# A minibinder for a MarR family transcriptional regulator from Pararhodobacter

Target: MDYWFTDSLPYLLNRAGVALGETFSRRIARYDVTLPMYRVLAILRQTGPKSLGELSSLVSVEMSTLSRMIGTMAKAGQVTRIRPPENGRVVSIEITAKGAALADELMQIAMQFERGILGDMDAAAAEELKTLLRQISQRIDRL

Starting binder: SKKEKLKKLIDSGDDYLFDSFVLIDDLLDDYDVPEDLIKEYISKFNEYMKDGEYSDEEDKDLKSLARKILKEIEEQENQ

In silico complex, binder last:
């Protein structure tokens, strides 16, 4: 079996992932939104309120970094904190109407960006690629 | 004020470590708090808040550090 490092799965995924993140970050920079902030907005917009612990895991940042980001986003009116009356230790984050509008605009940019990347790729092939990537993630989690 | 809000959070006994962190982080722009104290606070915040869940002992420890930071800020305002 021939194994070429630049054809390896870890190399290909990392290279594409880094390029995607860097290019998309530049496209949204004029909104004063970093890539991690966009991910928070998108997650909250599409899935509803999330605890700080859930967000930290989903965005893969340390809690201090996330807390600073949320503070900045709350100051900008994009999110609010929800504190269950029975347990003040649980902090959940909810998107505001302003944050939702921003998330919708950024997701339109993200969809246009994805269409540009896929170009003339067959739609069935693009969906199969996503299915395979989801399967790969599940297989890695079981290692 | 931010200082007064921080004092209220710490003194209330409510579990608002996130809010305390955000207020402290904002206040640190305006005060010369010892770097070792800031580093200890951030390090323990990351450790204890990792999953968004913490014990009574971790809560007490972080609040103790937050009180030390508040004391530094108060001393600088009185100078």
């Amino acid at each position: 079996m021939d194994y070429w490092f630049t054809d390896s799965l870890p190399y290909l995924l990392n290279r594409a992932g880094v390029a995607l993140g860097e290019t998309f970050s530049r496209r949204i920079a004029r909104y004063d939104v970093t890539l991690p902030m966009y991910r928070v907005l998108a997650i909250l917009r599409q899935t509803g309120p999330k605890s700080l612990g859930e967000l930290s895991s989903l965005v893969s940042v340390e809690m201090s970094t996330l807390s600073r980001m949320i503070g900045t986003m709350a100051k900008a009116g994009q999110v609010t904190r929800i504190r269950p009356p029975e347990n003040g230790r649980v902090v959940s984050i909810e998107i505001t109407a302003k944050g939702a509008a921003l998330a919708d605009e950024l997701m339109q940019i993200a969809m246009q960006f994805e269409r540009g990347i896929l170009g003339d790729m067959d739609a069935a092939a693009a969906e199969e690629l996503k299915t395979l990537l989801r399967q790969i993630s599940q297989r890695i989690d079981r290692l | 004020s931010k200082k007064e809000k921080l004092k209220k959070l710490i003194d209330s006994g409510d579990d608002y470590l996130f809010d305390s962190f955000v207020l402290i982080d904002d206040l640190l722009d305006d005060y010369d708090v010892p770097e070792d104290l800031i580093k200890e606070y951030i390090s323990k915040f990351n450790e204890y808040m990792k999953d968004g869940e913490y014990s009574d002992e971790e809560d007490k420890d972080l609040k103790s550090l937050a009180r030390k930071i508040l004391k530094e800020i108060e001393e600088q305002e009185n100078q």

All structures and effects on binding were computed, and none was measured by experiment.

## Helices 2 and 3 and the flanking loops

The first variant combined F18Y and F45Y, and predicted binding improved over the starting design. On binder helix 2, F18 had rested against the target's L52, S67, I70, R81 and V91. Tyrosine gave up I70 but added a hydrogen bond to R81. On helix 3, Y45 kept phenylalanine's packing against the target's M63, S64 and S67 and gained a hydrogen bond to S67. A hydroxyl can suit a ring with polar neighbors, though the pair left each edit's share unclear. This variant became the template, the design on which further edits were made.

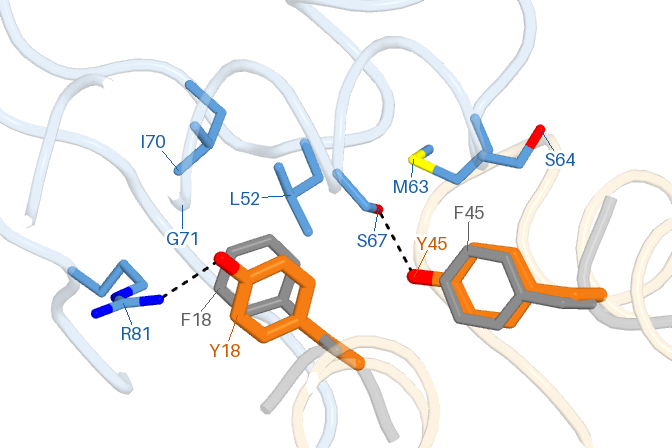
F18Y and F45Y near the target's L52, M63, S64, S67 and R81, with old side chains gray, new ones orange and target residues blue. Each close-up shows one of several predicted models, with close polar atoms joined by dashes; the text counts only contacts that most of the models share.

The D25L and G52Y variant was predicted to bind much worse than the template. On helix 2, D25 had formed a salt bridge with the target's R68, while the loop residue G52 only grazed the target's G53, M63 and R89. No reliable pose emerged, so lost charge and added bulk both remained suspects.

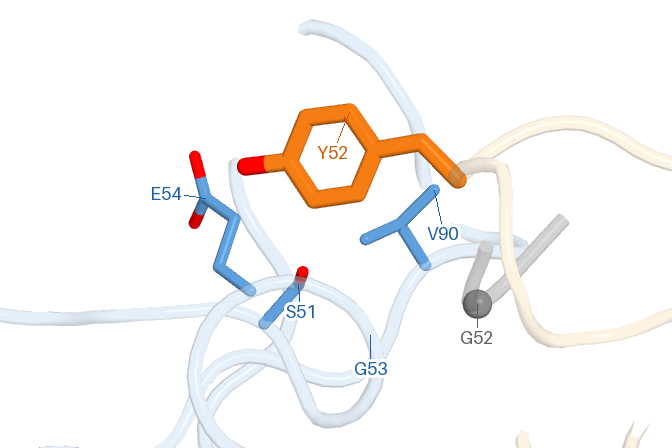
G52Y with the target's S51, G53, E54 and V90.

The binder bearing Y18L and D25K was predicted to stick far less well, again without a dependable pose. Leucine removed the ring and hydroxyl that had met the target's R81, and lysine put a positive charge where aspartate had paired with the target's R68. Either could have been costly.

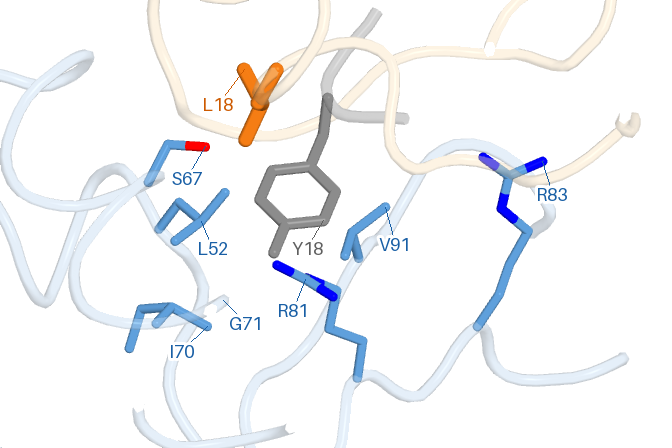
Y18L with the target's L52, S67, I70, R81 and V91.

Changing Y18W and Y54E together seemed to hurt predicted binding badly. W18 kept tyrosine's packing partners, added the target's I70, and hydrogen-bonded to the S67 backbone instead of R81. In the binder's loop, E54 traded Y54's backbone hydrogen bond with the target's R89 for a salt bridge, while the binder's D56 lost its own bridge to R89. The acids may have competed, but neither edit could be singled out.

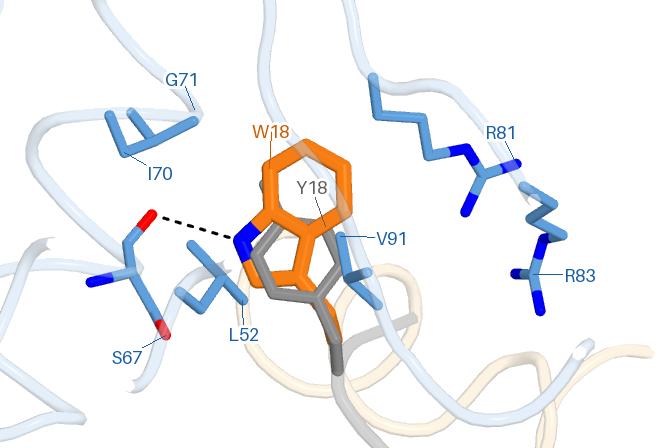
Y18W with the target's L52, S67, I70, R81 and V91.

With Y16N and D25K, predicted binding deteriorated sharply, and the binder could not be placed with confidence. Y16, in the loop before helix 2, had lain against the target's R83 and G88. Asparagine offered less surface, and K25 might have repelled the target's R68.

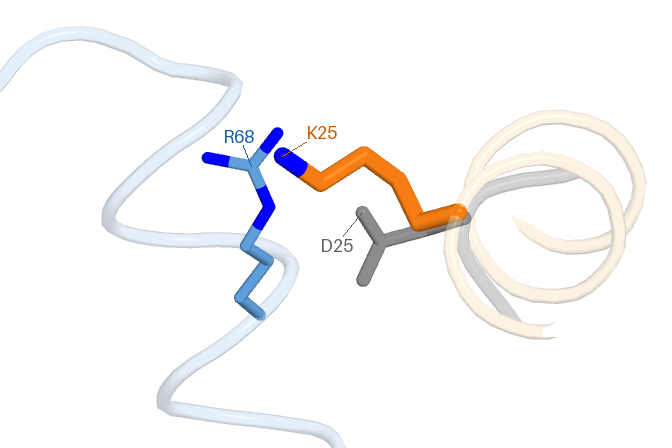
D25K and the target's R68, with the variant laid onto the earlier design's pose.

## Helix 3 through the start of helix 4

The N46T variant was modelled as binding far more weakly. On helix 3, N46 had hydrogen-bonded to the target's E62 and S64 and to the backbone of M63 and S64. Threonine packed against E62 and M63 but kept only the bond to E62. Despite new polar contacts elsewhere, its shorter side chain apparently could not replace an amide that both donates and accepts hydrogen bonds.

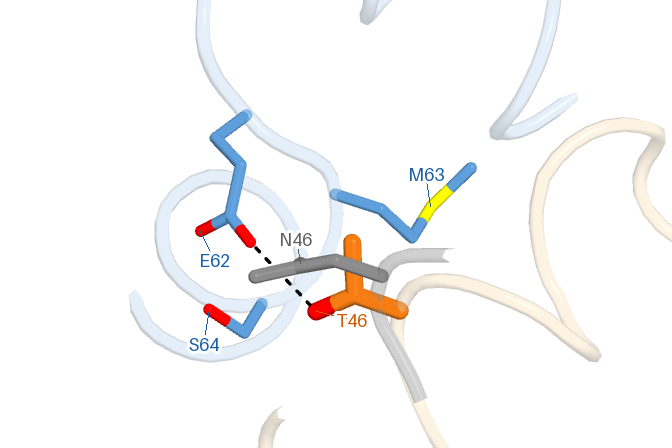
N46T with the target's E62, M63 and S64.

The binder bearing D56R was expected to hold on much less well than the template. On helix 4, D56 had made a salt bridge with the target's R89, whereas arginine found no lasting contact. Reversing the charge presumably turned attraction into repulsion.

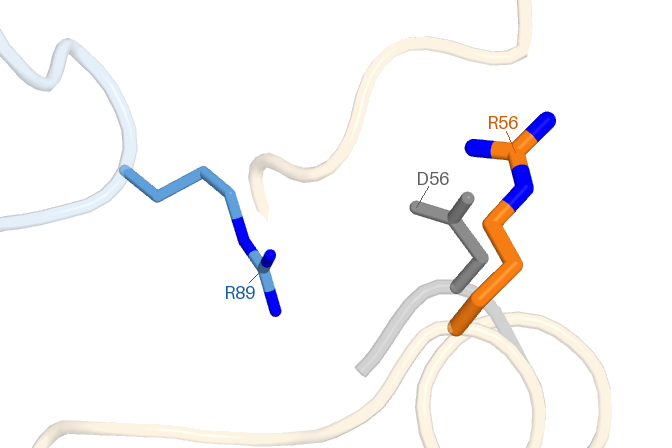
D56R with the target's R89.

The Y54Q change seemed to weaken modelled binding. Glutamine preserved both the backbone hydrogen bond and the packing with the target's R89, so the local contacts did not explain the loss. Perhaps a flat ring supported the arginine better than a flexible amide.

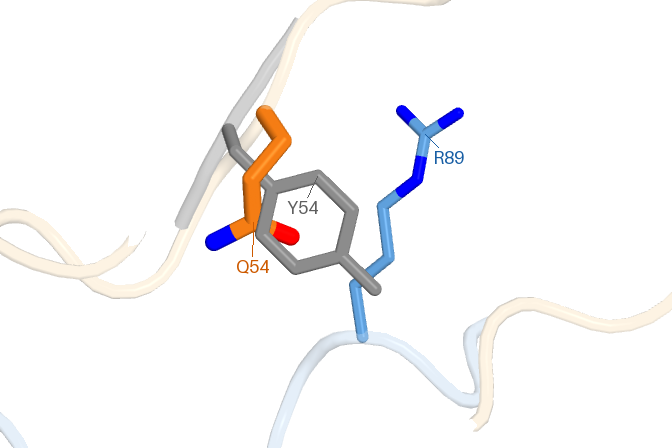
Y54Q with the target's R89.

## Acids and hydroxyls across the binding face

With D19E, predicted binding improved over the template. On helix 2, D19 had formed a salt bridge with the target's R83 alone, while glutamate, longer by one methylene, bridged both R81 and R83. The binder's D15 also gained a backbone hydrogen bond to R83, and its Y18 exchanged the R81 hydrogen bond for packing against I70. Extra reach with the same charge appeared to suit this arginine pair, and the variant became the new template.

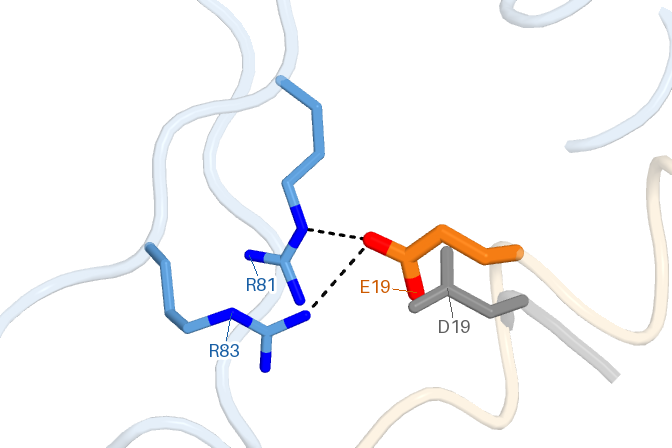
D19E with the target's R81 and R83.

The E19Q and I42E variant was predicted to bind worse. Neutral Q19 lost both salt bridges and only brushed the target's R81 and R83. On helix 3, I42 had hardly met the target, whereas E42 hydrogen-bonded to its S64 and formed a salt bridge with its R68. Those gains may have been too small to repay the loss at position 19.

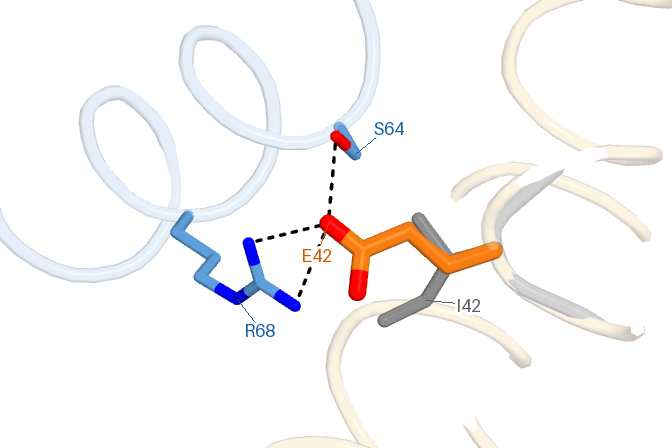
I42E with the target's S64 and R68.

The binder bearing D51S was predicted to attach far more weakly. In the loop after helix 3, D51 had hydrogen-bonded to the target's S51 and the backbone of its G53. Serine made no persistent contact, suggesting that the site needed the reach or charge of a carboxylate.

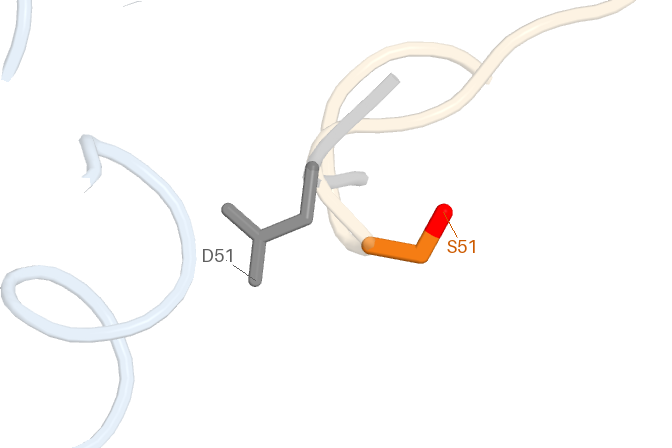
D51S, with the old binder laid onto the new pose and no target residue close enough to be drawn.

The Y45F reversion seemed to do great harm to predicted binding. Phenylalanine still packed against the target's M63 and S64 but lost both the packing and the hydrogen bond with S67. The binder's E19 also lost its bridge to the target's R81. Since only a hydroxyl had been removed, that group probably helped seat the binder in this template.

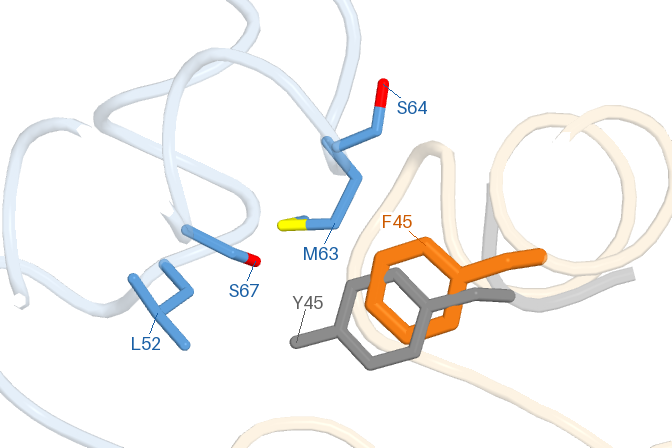
Y45F with the target's L52, M63, S64 and S67.

## Helix 2 and the loops facing R83 and R89

With D15W and V22H, computed binding fell steeply. The binder's loop residue D15 had made a backbone hydrogen bond to the target's R83, packed against G88 and R89, and formed a salt bridge with R89. Tryptophan held none of these. On helix 2, H22 replaced valine's packing against the target's G71 with a hydrogen bond to the S67 backbone. The binder's E19 and D26 also lost bridges to R81 and K75, respectively, so the larger side chains may have disturbed the fit.

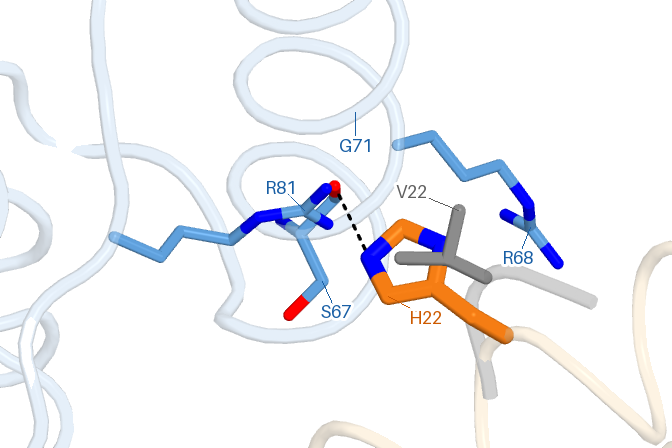
V22H with the target's S67, R68, G71 and R81.

The Y18D and Y54D variant was predicted to bind much worse, and it yielded no trustworthy pose. Y18 had covered a patch including the target's L52, I70 and V91, and Y54 had lain against its R89. Even with arginines nearby, small acids were apparently poor substitutes for this pair of rings.

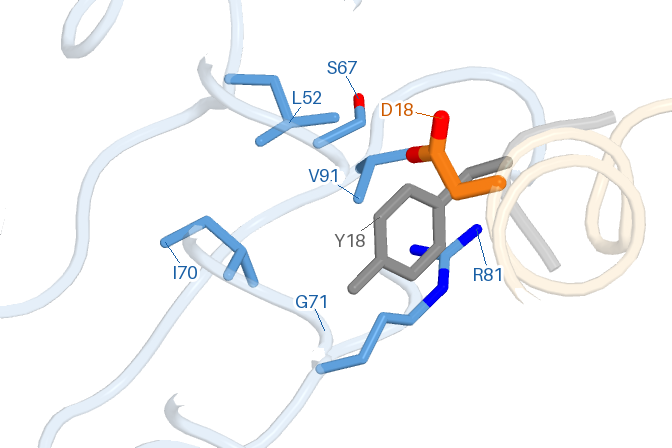
Y18D with the target's L52, S67, I70, R81 and V91, the variant laid onto the earlier design's pose.

The binder bearing Y16F and D26G was expected to stick far less well, and its placement was uncertain. F16 lacked the hydroxyl of the tyrosine that had rested on the target's R83. G26 removed the acid paired with the target's K75, and glycine might also have loosened helix 2. These effects could not be separated.

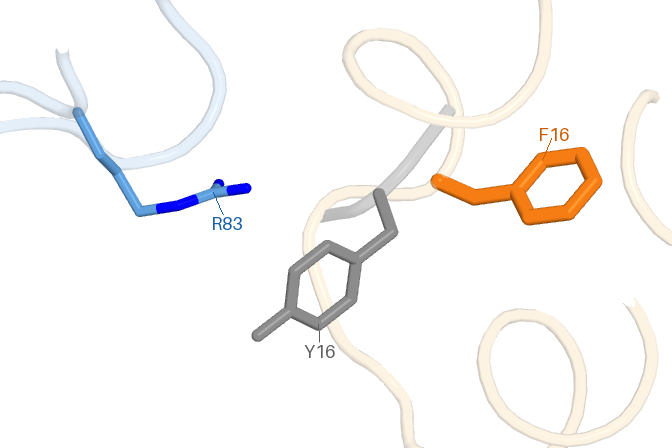
Y16F and the target's R83, with the variant laid onto the earlier design's pose.

The D15N change seemed to hurt predicted binding. Asparagine kept the backbone hydrogen bond to the target's R83 and the packing against R89, but lost G88 and replaced the R89 salt bridge with a hydrogen bond. Because the two side chains are so alike in shape, charge was the likely difference.

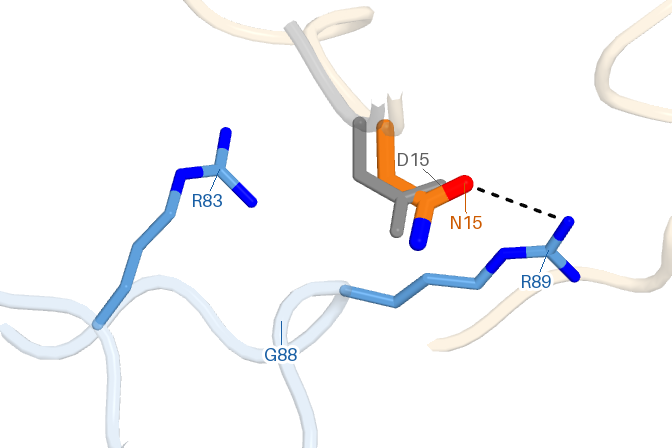
D15N with the target's R83, G88 and R89.

With D15N and G52F, predicted binding dropped far below the template's. N15 again hydrogen-bonded to the target's R89 without a salt bridge. F52 packed against the target's L52, M63 and V91, where glycine had made little contact. The loss exceeded that of D15N alone, implicating G52F despite its added packing. The binder's loop may have needed glycine's small size or backbone freedom.

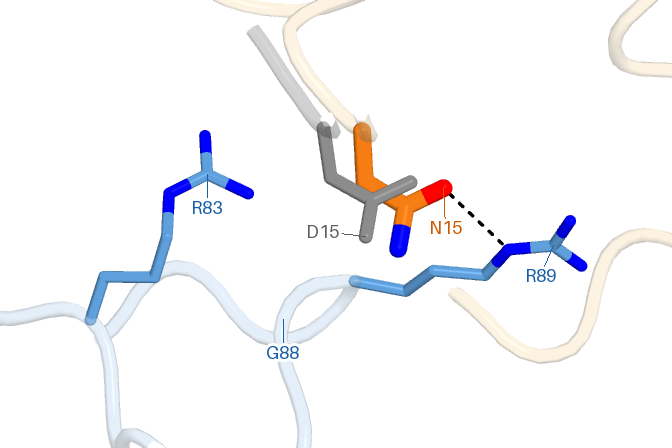
D15N with the target's R83, G88 and R89.

The Y45F and S55T variant was expected to bind far worse. F45 packed against the target's M63, S64 and S67 without the hydrogen bond to S67, and the binder's E19 again lost its bridge to R81. At loop position 55, serine and threonine alike only skimmed the target's R89. Y45F alone had been very costly, so little could be concluded about S55T.

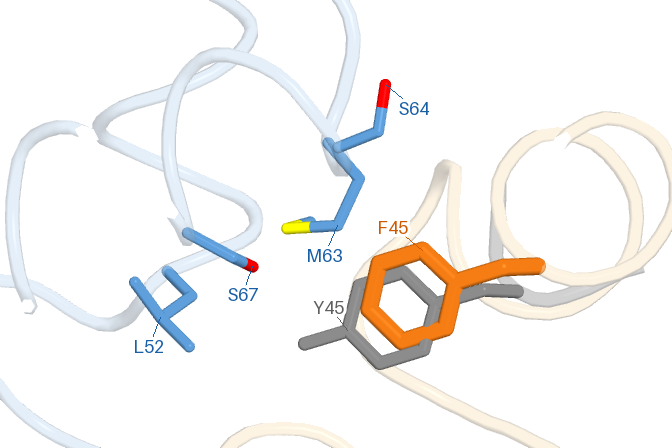
Y45F with the target's L52, M63, S64 and S67.

## What the target asks of a binder

The best design carried F18Y, D19E and F45Y. It was predicted to bind far better than the starting design, with a confidently modelled interface.

Final binder: SKKEKLKKLIDSGDDYLYESFVLIDDLLDDYDVPEDLIKEYISKYNEYMKDGEYSDEEDKDLKSLARKILKEIEEQENQ

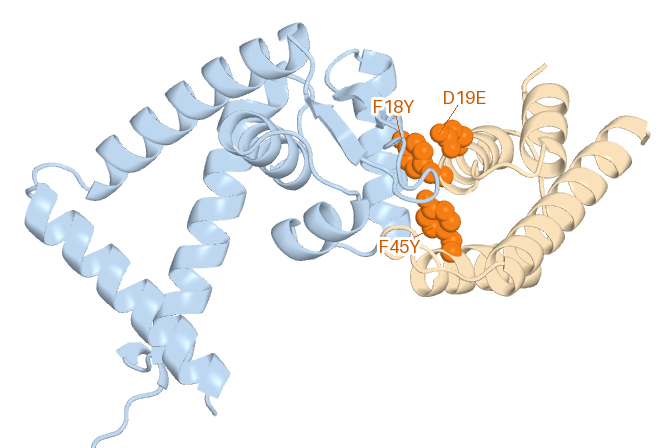
The whole final complex, with the target pale blue, the binder pale orange and side chains that differ from the start as orange spheres.

The predictions favored an aromatic center surrounded by acids. The binder's Y18 covered the target's L52, I70 and V91, while Y45 lay along M63, S64 and S67, with a hydroxyl that mattered when tested alone. Tyrosine was also preferred at binder position 54, against the target's R89. The binder's Y16, F21 and V22 added packing, though their individual worth was not established.

Around these, the predictions favored a glutamate at binder position 19 to span the target's R81 and R83, and aspartates at 15 and 56 for its R89. The binder's D25 and D26 paired with R68 and K75, but were only changed alongside other edits. Hydrogen bonding called for asparagine at binder position 46, facing the target's E62 to S64, and aspartate at 51, facing its S51 and G53.

The computed results argued against neutralizing or reversing these acids, shortening the hydrogen-bonding side chains, or putting a large ring in place of the binder's G52. New contacts were no guarantee of better predicted binding, especially when established ones were lost.